# Reading a nanobody interface, mutation by mutation

The starting design is a 120-residue nanobody that sits against helices, a strand and loops of its target, an IraD/Gp25-like domain-containing protein.

Target sequence: MVTDANKETLGTGWSFPLRIDGRGGISTSRYDADIQESIRIILGTAKGERRMRPHFGCDIHTLIFAPNNATTWGLAAHYVEEALGWWEPRINVTEIDPQPDPEDASRLLINIKYVIKATNDARNLVYPFYLLPGRA

Starting nanobody: QVQLVESGGGLVQAGGSLRLSCAASGFTVSSNSFGWYRQAPGKQRELVAAILTNGRLLYADFVEGRFTISRGNAKNTVYLQMNSLSVEDTAVYYCATILRGGDFLYAPYWGQGTQVTVSS

Predicted complex (target, then binder):
Amino acid sequence: MVTDANKETLGTGWSFPLRIDGRGGISTSRYDADIQESIRIILGTAKGERRMRPHFGCDIHTLIFAPNNATTWGLAAHYVEEALGWWEPRINVTEIDPQPDPEDASRLLINIKYVIKATNDARNLVYPFYLLPGRA
Amino acid sequence: QVQLVESGGGLVQAGGSLRLSCAASGFTVSSNSFGWYRQAPGKQRELVAAILTNGRLLYADFVEGRFTISRGNAKNTVYLQMNSLSVEDTAVYYCATILRGGDFLYAPYWGQGTQVTVSS
């Protein structure tokens, strides 16, 4: 009863020496998850928020007061691409597509497509970003 | 529980001044960006002023140097000092912020608004 799904998924599928192969194994899955977490941290950190690393993060947070329009969407895409290029060297970003959320006028859904350099695997992540209302 | 409560609105003659307050509870104002918005009847809500986490200030063009946004960290309050008021400044004023949760996801929070009425 103490054995849970976490141990079950790690059991036999990723034993040595296949961990470093990088193809479809548990090491690849954990590497992928680590990259996704890194992306969320980078995008969720405003530049200047970390006094010891004032350049770390993303300028997208300067847009939280901007109107929800095509100019803002273009700036958001630019800031995301810039931040990931600078702070997440394990990926190549292939597409950034900010779309207004049809269910919430104050939210952008930023679809980020990338390729993991080490495995050449294509991945995507949707990052929700809020804009305070400026224009209805 | 996160709350924003505006106060300080009221009736004032043209040329007068008001100071709006946005008292925050459930989080600290020093670590967050804040915006003051206003909405006049029949008009869209518009940004008046903002203060970013890095201390940068933004003002709408119509403010023309008349308003000042600031933080009062000791009272956990954001202020909007409004001077040289005109009839065109009549509106409901709202403060708003976006807060980050522990998983780097954000959510917006709005106050209930405070009415500012400028008589000629």

Numbering runs sequentially along each chain, not by an antibody scheme, and residues belong to the binder unless marked as the target's. Every structure here is modelled, and every binding outcome is a prediction drawn from those models, not a measurement.

Ser33, Tyr37, Leu47, Ala50 and Leu52 surround target Phe65. The binder's CDR3 loop reaches from target Ile41, Gly44 and Glu49 to the target's Tyr127–Leu132 stretch, while framework Trp110 meets target Leu132 and Pro133. Each round mutates the best design so far.

## CDR3 and its neighbouring loops

Round 1. How do F104Y and A107L change affinity for the target? Phe104 rests on target Ile41 and Gly44 and makes a backbone hydrogen bond to target Tyr127, while Ala107 grazes target Tyr130.

Prediction: They probably leave it unchanged, and the starting design stays. Tyr104 keeps the same contacts, as its similar ring would suggest, and Leu107 settles against target Tyr130. Tyr106 trades its hold on target Gly44 for a hydrogen bond to target Glu49, so gains and losses may cancel.

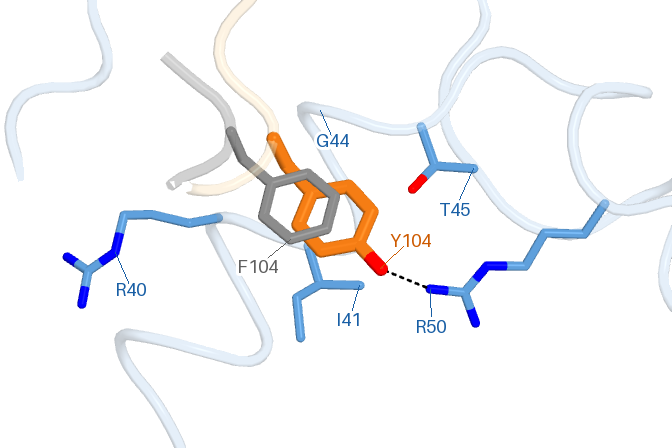
F104Y near target Arg40, Ile41 and Gly44, with the old side chain gray, the new one orange and target residues blue. Here and below, any dashes link polar atoms that lie close in one sampled model; only those that persist from model to model count as bonds in the text.

Round 2. Do G35R and F104W leave binding unchanged? Gly35 just reaches target Phe65, and Phe104 lies on the target helix at Ile41 and Gly44.

Prediction: No, binding drops sharply. The variant has no reliable modelled position. Both residues grow, so crowding is plausible, as is the cost of placing a charge beside target Phe65.

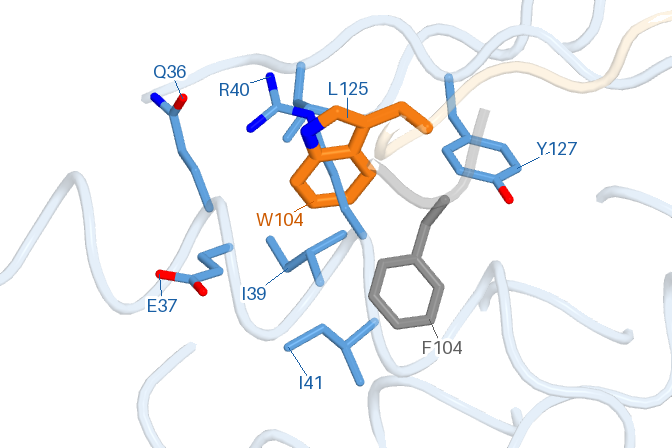
F104W, overlaid on the earlier pose, near target Arg40, Ile41 and Tyr127.

Round 3. Does the nanobody bind better with L52Y and I98L? Leu52 touches target Phe65, and Ile98 nestles among target Ile64, Tyr130 and Leu132.

Prediction: No, far worse. No trustworthy arrangement emerges. Leucine's different branching may fit that hydrophobic patch poorly, or tyrosine's hydroxyl may be unwelcome, but the effects cannot be separated.

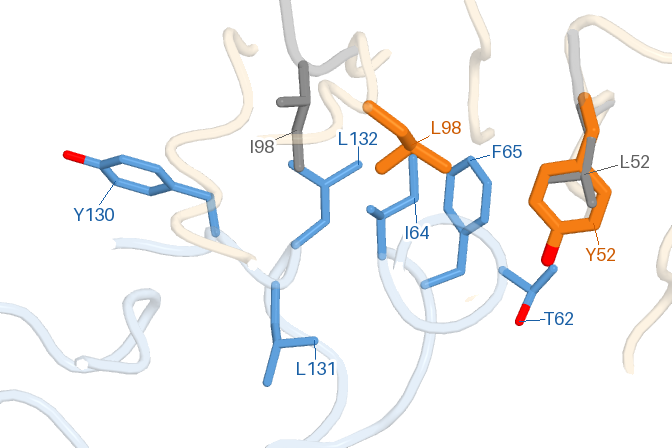
I98L and L52Y, overlaid on the earlier pose, near target Ile64, Phe65 and Tyr130.

Round 4. Would you expect L58I to help the binder engage the target? Leu58, in CDR2, only brushes target Phe65.

Prediction: No, engagement seems unaffected, and the mutation is not kept. Ile58 presses on target Phe65 and Leu105 reaches target Tyr127, but extra contacts need not bring a benefit.

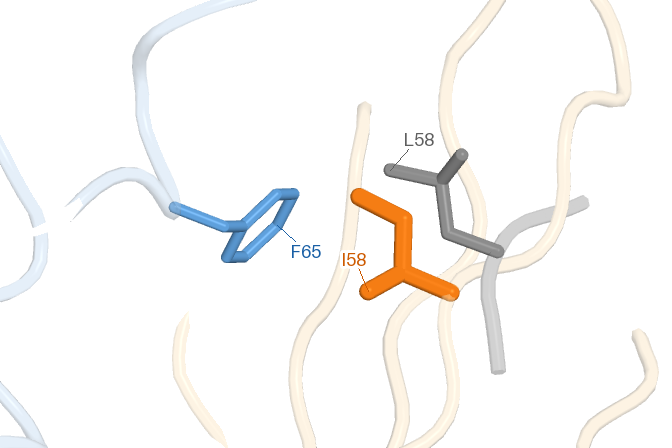
L58I beside target Phe65.

Round 5. How do R100N and P108D change affinity? Arg100 forms a salt bridge with target Glu49 and a hydrogen bond to the backbone of target Gly44. Pro108 lies against target Tyr130.

Prediction: They probably lower it greatly. The binder's placement becomes uncertain. Short, neutral asparagine cannot replace the salt bridge, and charged aspartate is a poor partner for an aromatic face, so either could be responsible.

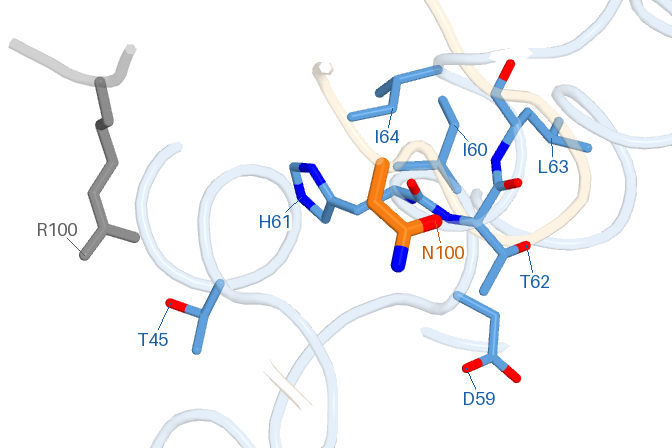
R100N, overlaid on the earlier pose, near target Thr45, Asp59 and His61.

## Around target Phe65 and Gly44

Round 6. Does L52F leave binding unchanged? Leu52, in CDR2, is part of the cradle around target Phe65.

Prediction: No, binding goes up, and L52F is carried forward. Phe52 keeps target Phe65 and adds target Thr62. The larger nonpolar ring probably covers this surface more fully.

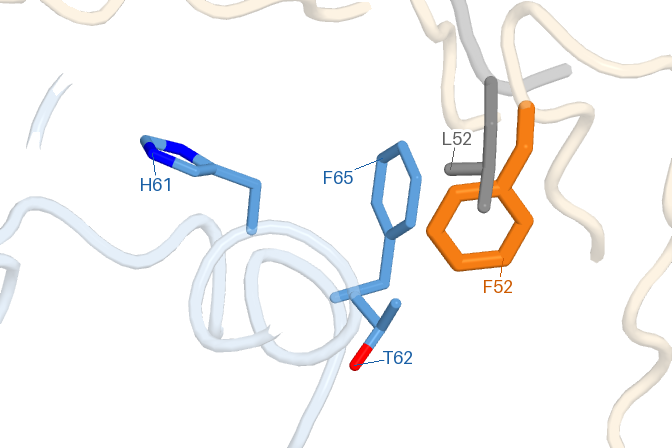
L52F near target His61, Thr62 and Phe65.

Round 7. Does the nanobody bind better with G35A and F104I? Gly35 scarcely meets target Phe65, while Phe104 covers target Ile41 and Gly44.

Prediction: No, worse. Ala35 gains contact with target Phe65, but Ile104 sits against target Arg40 and Tyr127 instead of its former partners. A flat ring may suit the helix surface at target Gly44 better, though Ala35 could also contribute.

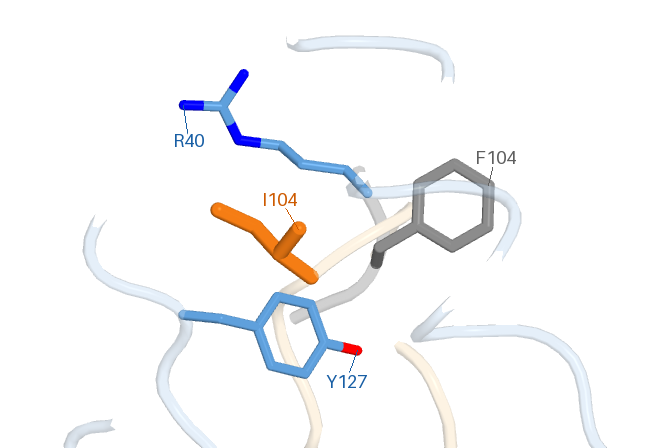
F104I near target Arg40 and Tyr127, with the old binder overlaid on the new pose.

Round 8. Would you expect S33Q and F52L to help engagement? Ser33, in CDR1, touches target Phe65, and Phe52 spans target Thr62 and Phe65.

Prediction: No, they should hinder it severely. Gln33 adds target Ile64 and Leu52 retains both partners, but Phe104 leaves target Ile41 and Gly44, and Tyr106 loses its hydrogen bond to that glycine. The longer glutamine may nudge the binder out of alignment, compounding the loss of the ring.

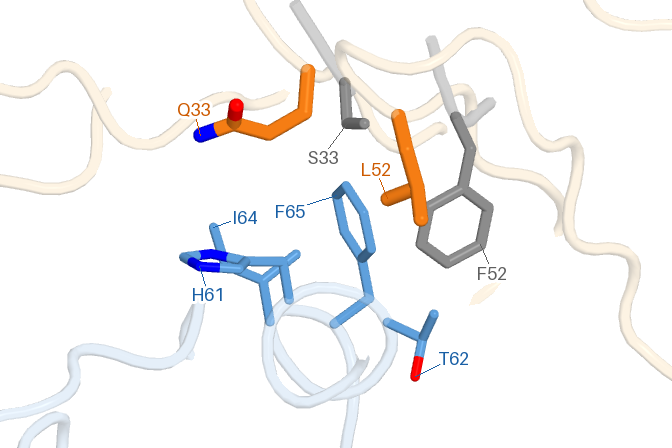
F52L and S33Q near target Thr62, Ile64 and Phe65.

Round 9. How do F52K and P108F change affinity? Phe52 covers target Thr62 and Phe65, and Pro108 leans on target Tyr130.

Prediction: They probably lower it steeply. The new contacts are too uncertain to read. Lysine brings charge to a largely nonpolar contact, and replacing proline may loosen or reshape CDR3.

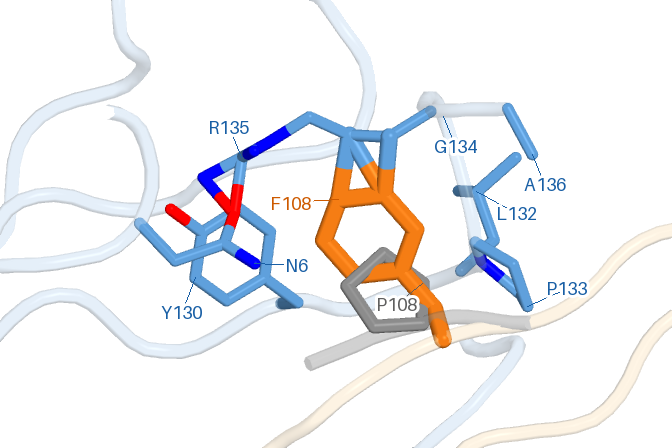
P108F near target Tyr130, Leu132 and Pro133.

Round 10. Do F52L and Y106F leave binding unchanged? Phe52 meets target Thr62 and Phe65. Tyr106 touches target Gly44 and His61 and hydrogen-bonds to that glycine's backbone.

Prediction: No, binding goes down. Leu52 loses target Thr62, while Phe106 keeps its packing but lacks the bonding hydroxyl. Undoing L52F could alone explain the drop, leaving the hydroxyl's worth unsettled.

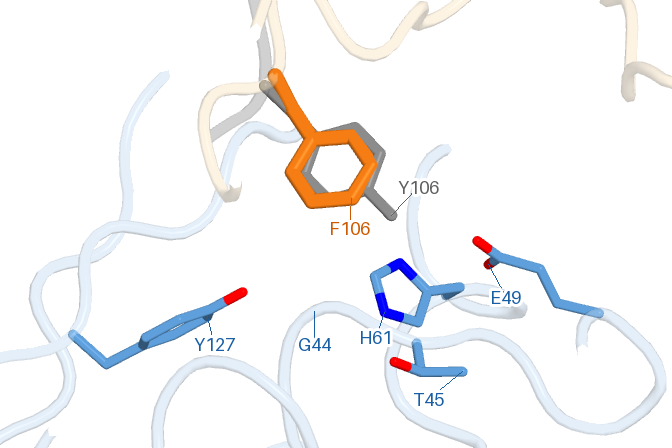
Y106F near target Gly44, Glu49 and His61.

## CDR1 and CDR2

Round 11. Does the nanobody bind better with F34V and T53R? Phe34 skims target Phe65, and Thr53 has no lasting target contact.

Prediction: Yes, better, and both join L52F in the best design so far. Val34 remains marginal, while Arg53 forms a salt bridge with target Glu49 and Leu105 gains target Tyr127. The charge pairing is a plausible cause, though Val34 could act through the binder's own fold.

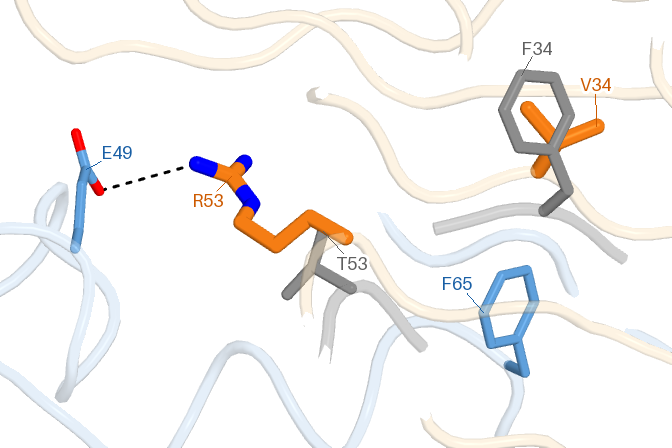
T53R and F34V with target Glu49 and Phe65.

Round 12. Would you expect V34F and R53V to help engagement? Val34 hardly contacts target Phe65, and Arg53 pairs with target Glu49.

Prediction: No, they should hinder it. Phe34 stays marginal, Val53 finds no steady partner, and Leu105 releases target Tyr127. This fits a useful salt bridge, but again both positions change together.

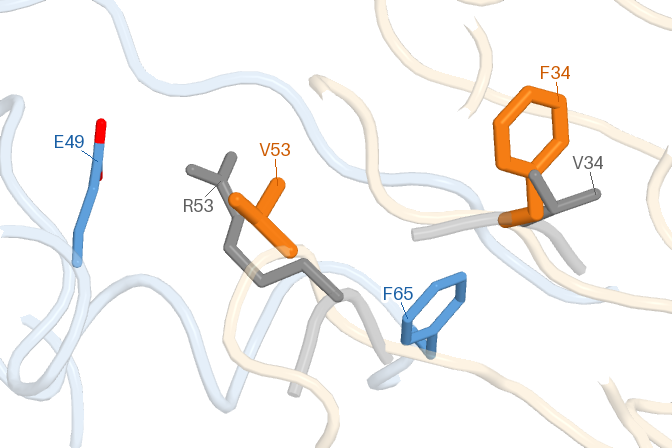
R53V and V34F with target Glu49 and Phe65.

Round 13. How does S33Q alone change affinity? Ser33 sits against target Phe65.

Prediction: It probably lowers it. Gln33 touches both target Ile64 and Phe65, so lost contacts do not explain the result. Fitting a larger polar amide against these hydrophobic residues may cost more than it returns.

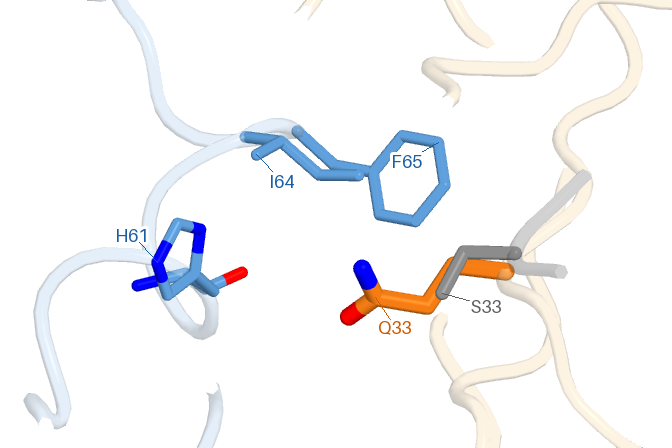
S33Q near target His61, Ile64 and Phe65.

## Along CDR3 to its base

Round 14. Do R100I and Y106I leave binding unchanged? Arg100 and Tyr106 both hydrogen-bond to the backbone of target Gly44. Arg100 also pairs with target Glu49, and Tyr106 rests on target Gly44 and His61.

Prediction: No, binding falls a long way. No dependable complex is modelled. Isoleucine side chains offer neither charge nor hydrogen bonds, so the pair probably dismantles this polar cluster.

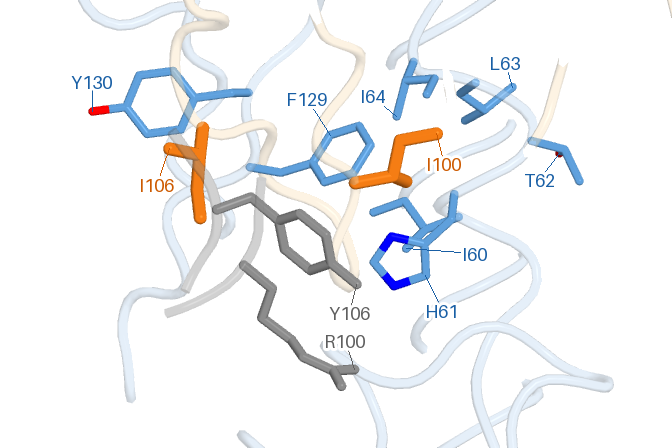
Y106I and R100I, overlaid on the earlier pose, near target His61, Ile64 and Tyr130.

Round 15. Does the nanobody bind better with L105V and A107L? Leu105 lies along target Tyr127 and Pro128, and Ala107 only skirts target Tyr130.

Prediction: Yes, better, and both are kept. Val105 meets target Pro128 and Tyr130, Leu107 also reaches that tyrosine, and Tyr106 switches its hydrogen bond from target Gly44 to target Glu49. Fuller nonpolar cover of target Tyr130 may be the reason. A107L brings no predicted gain alongside F104Y in round 1, so it cannot be credited alone.

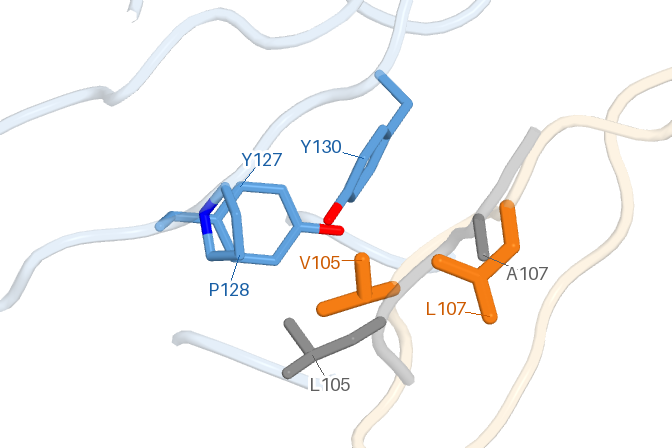
L105V and A107L near target Tyr127, Pro128 and Tyr130.

Round 16. Would you expect G35I and T97V to help engagement? Gly35 makes only glancing contact with target Phe65, as Thr97 does with target Leu132.

Prediction: No, they should hinder it greatly. The binder cannot be placed with confidence. Position 35 may have little room, since alanine, arginine and isoleucine all accompany predicted losses, though always with a second mutation.

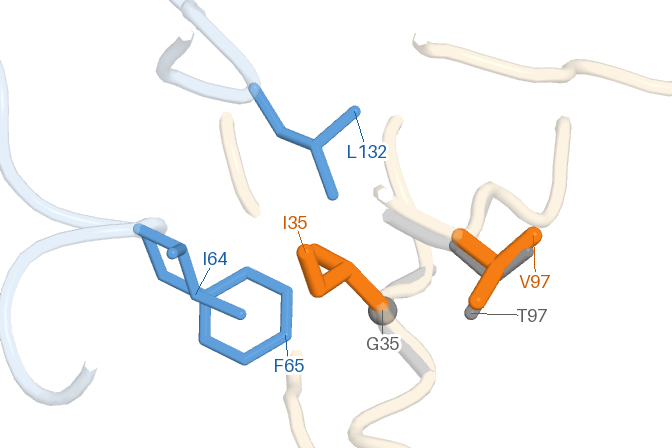
G35I and T97V, overlaid on the earlier pose, near target Ile64, Phe65 and Leu132.

Round 17. How does T97V alone change affinity? Thr97 lies at the fringe of target Leu132.

Prediction: It probably lowers it, though less than the previous pair, suggesting that G35I adds harm. Val97 remains peripheral, Ile98 gains target Leu132, and Tyr106 regains its bond to target Gly44. These contacts do not explain the loss. Perhaps threonine's hydroxyl supports the loop's shape.

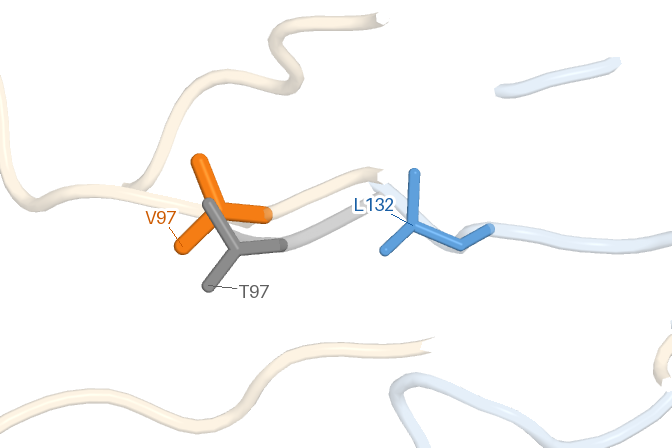
T97V beside target Leu132.

## The whole interface

The overall best design comes from round 15 and carries F34V, L52F, T53R, L105V and A107L. It is predicted to bind far better than the start, with moderate confidence in its modelled interface.

Final nanobody: QVQLVESGGGLVQAGGSLRLSCAASGFTVSSNSVGWYRQAPGKQRELVAAIFRNGRLLYADFVEGRFTISRGNAKNTVYLQMNSLSVEDTAVYYCATILRGGDFVYLPYWGQGTQVTVSS

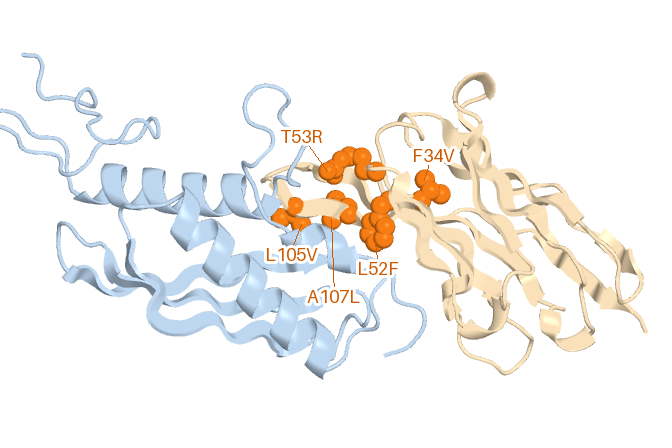
The final complex, with the target pale blue, the binder pale orange and side chains that differ from the start as orange spheres.

The predictions favor nonpolar cover for two aromatic residues of the target. Target Phe65 takes a cradle of Tyr37, Leu47, Ala50 and aromatic Phe52, with small residues at 33 and 35. Target Tyr130 takes aliphatic Ile98, Val105, Leu107 and Pro108, while Tyr37, Ala96 and Trp110 hold nearby target Leu132.

Around target Gly44 and Glu49, they favor a phenylalanine or tyrosine ring at 104, positively charged Arg100 and hydrogen-bonding Tyr106. Arg53 is favored together with Val34, although its salt bridge is not among the final model's steady contacts.

They argue against glutamine at 33, bulk at 35, valine at 97, and combinations that strip out Arg100 or Pro108, and they give no reason to prize an added contact for its own sake.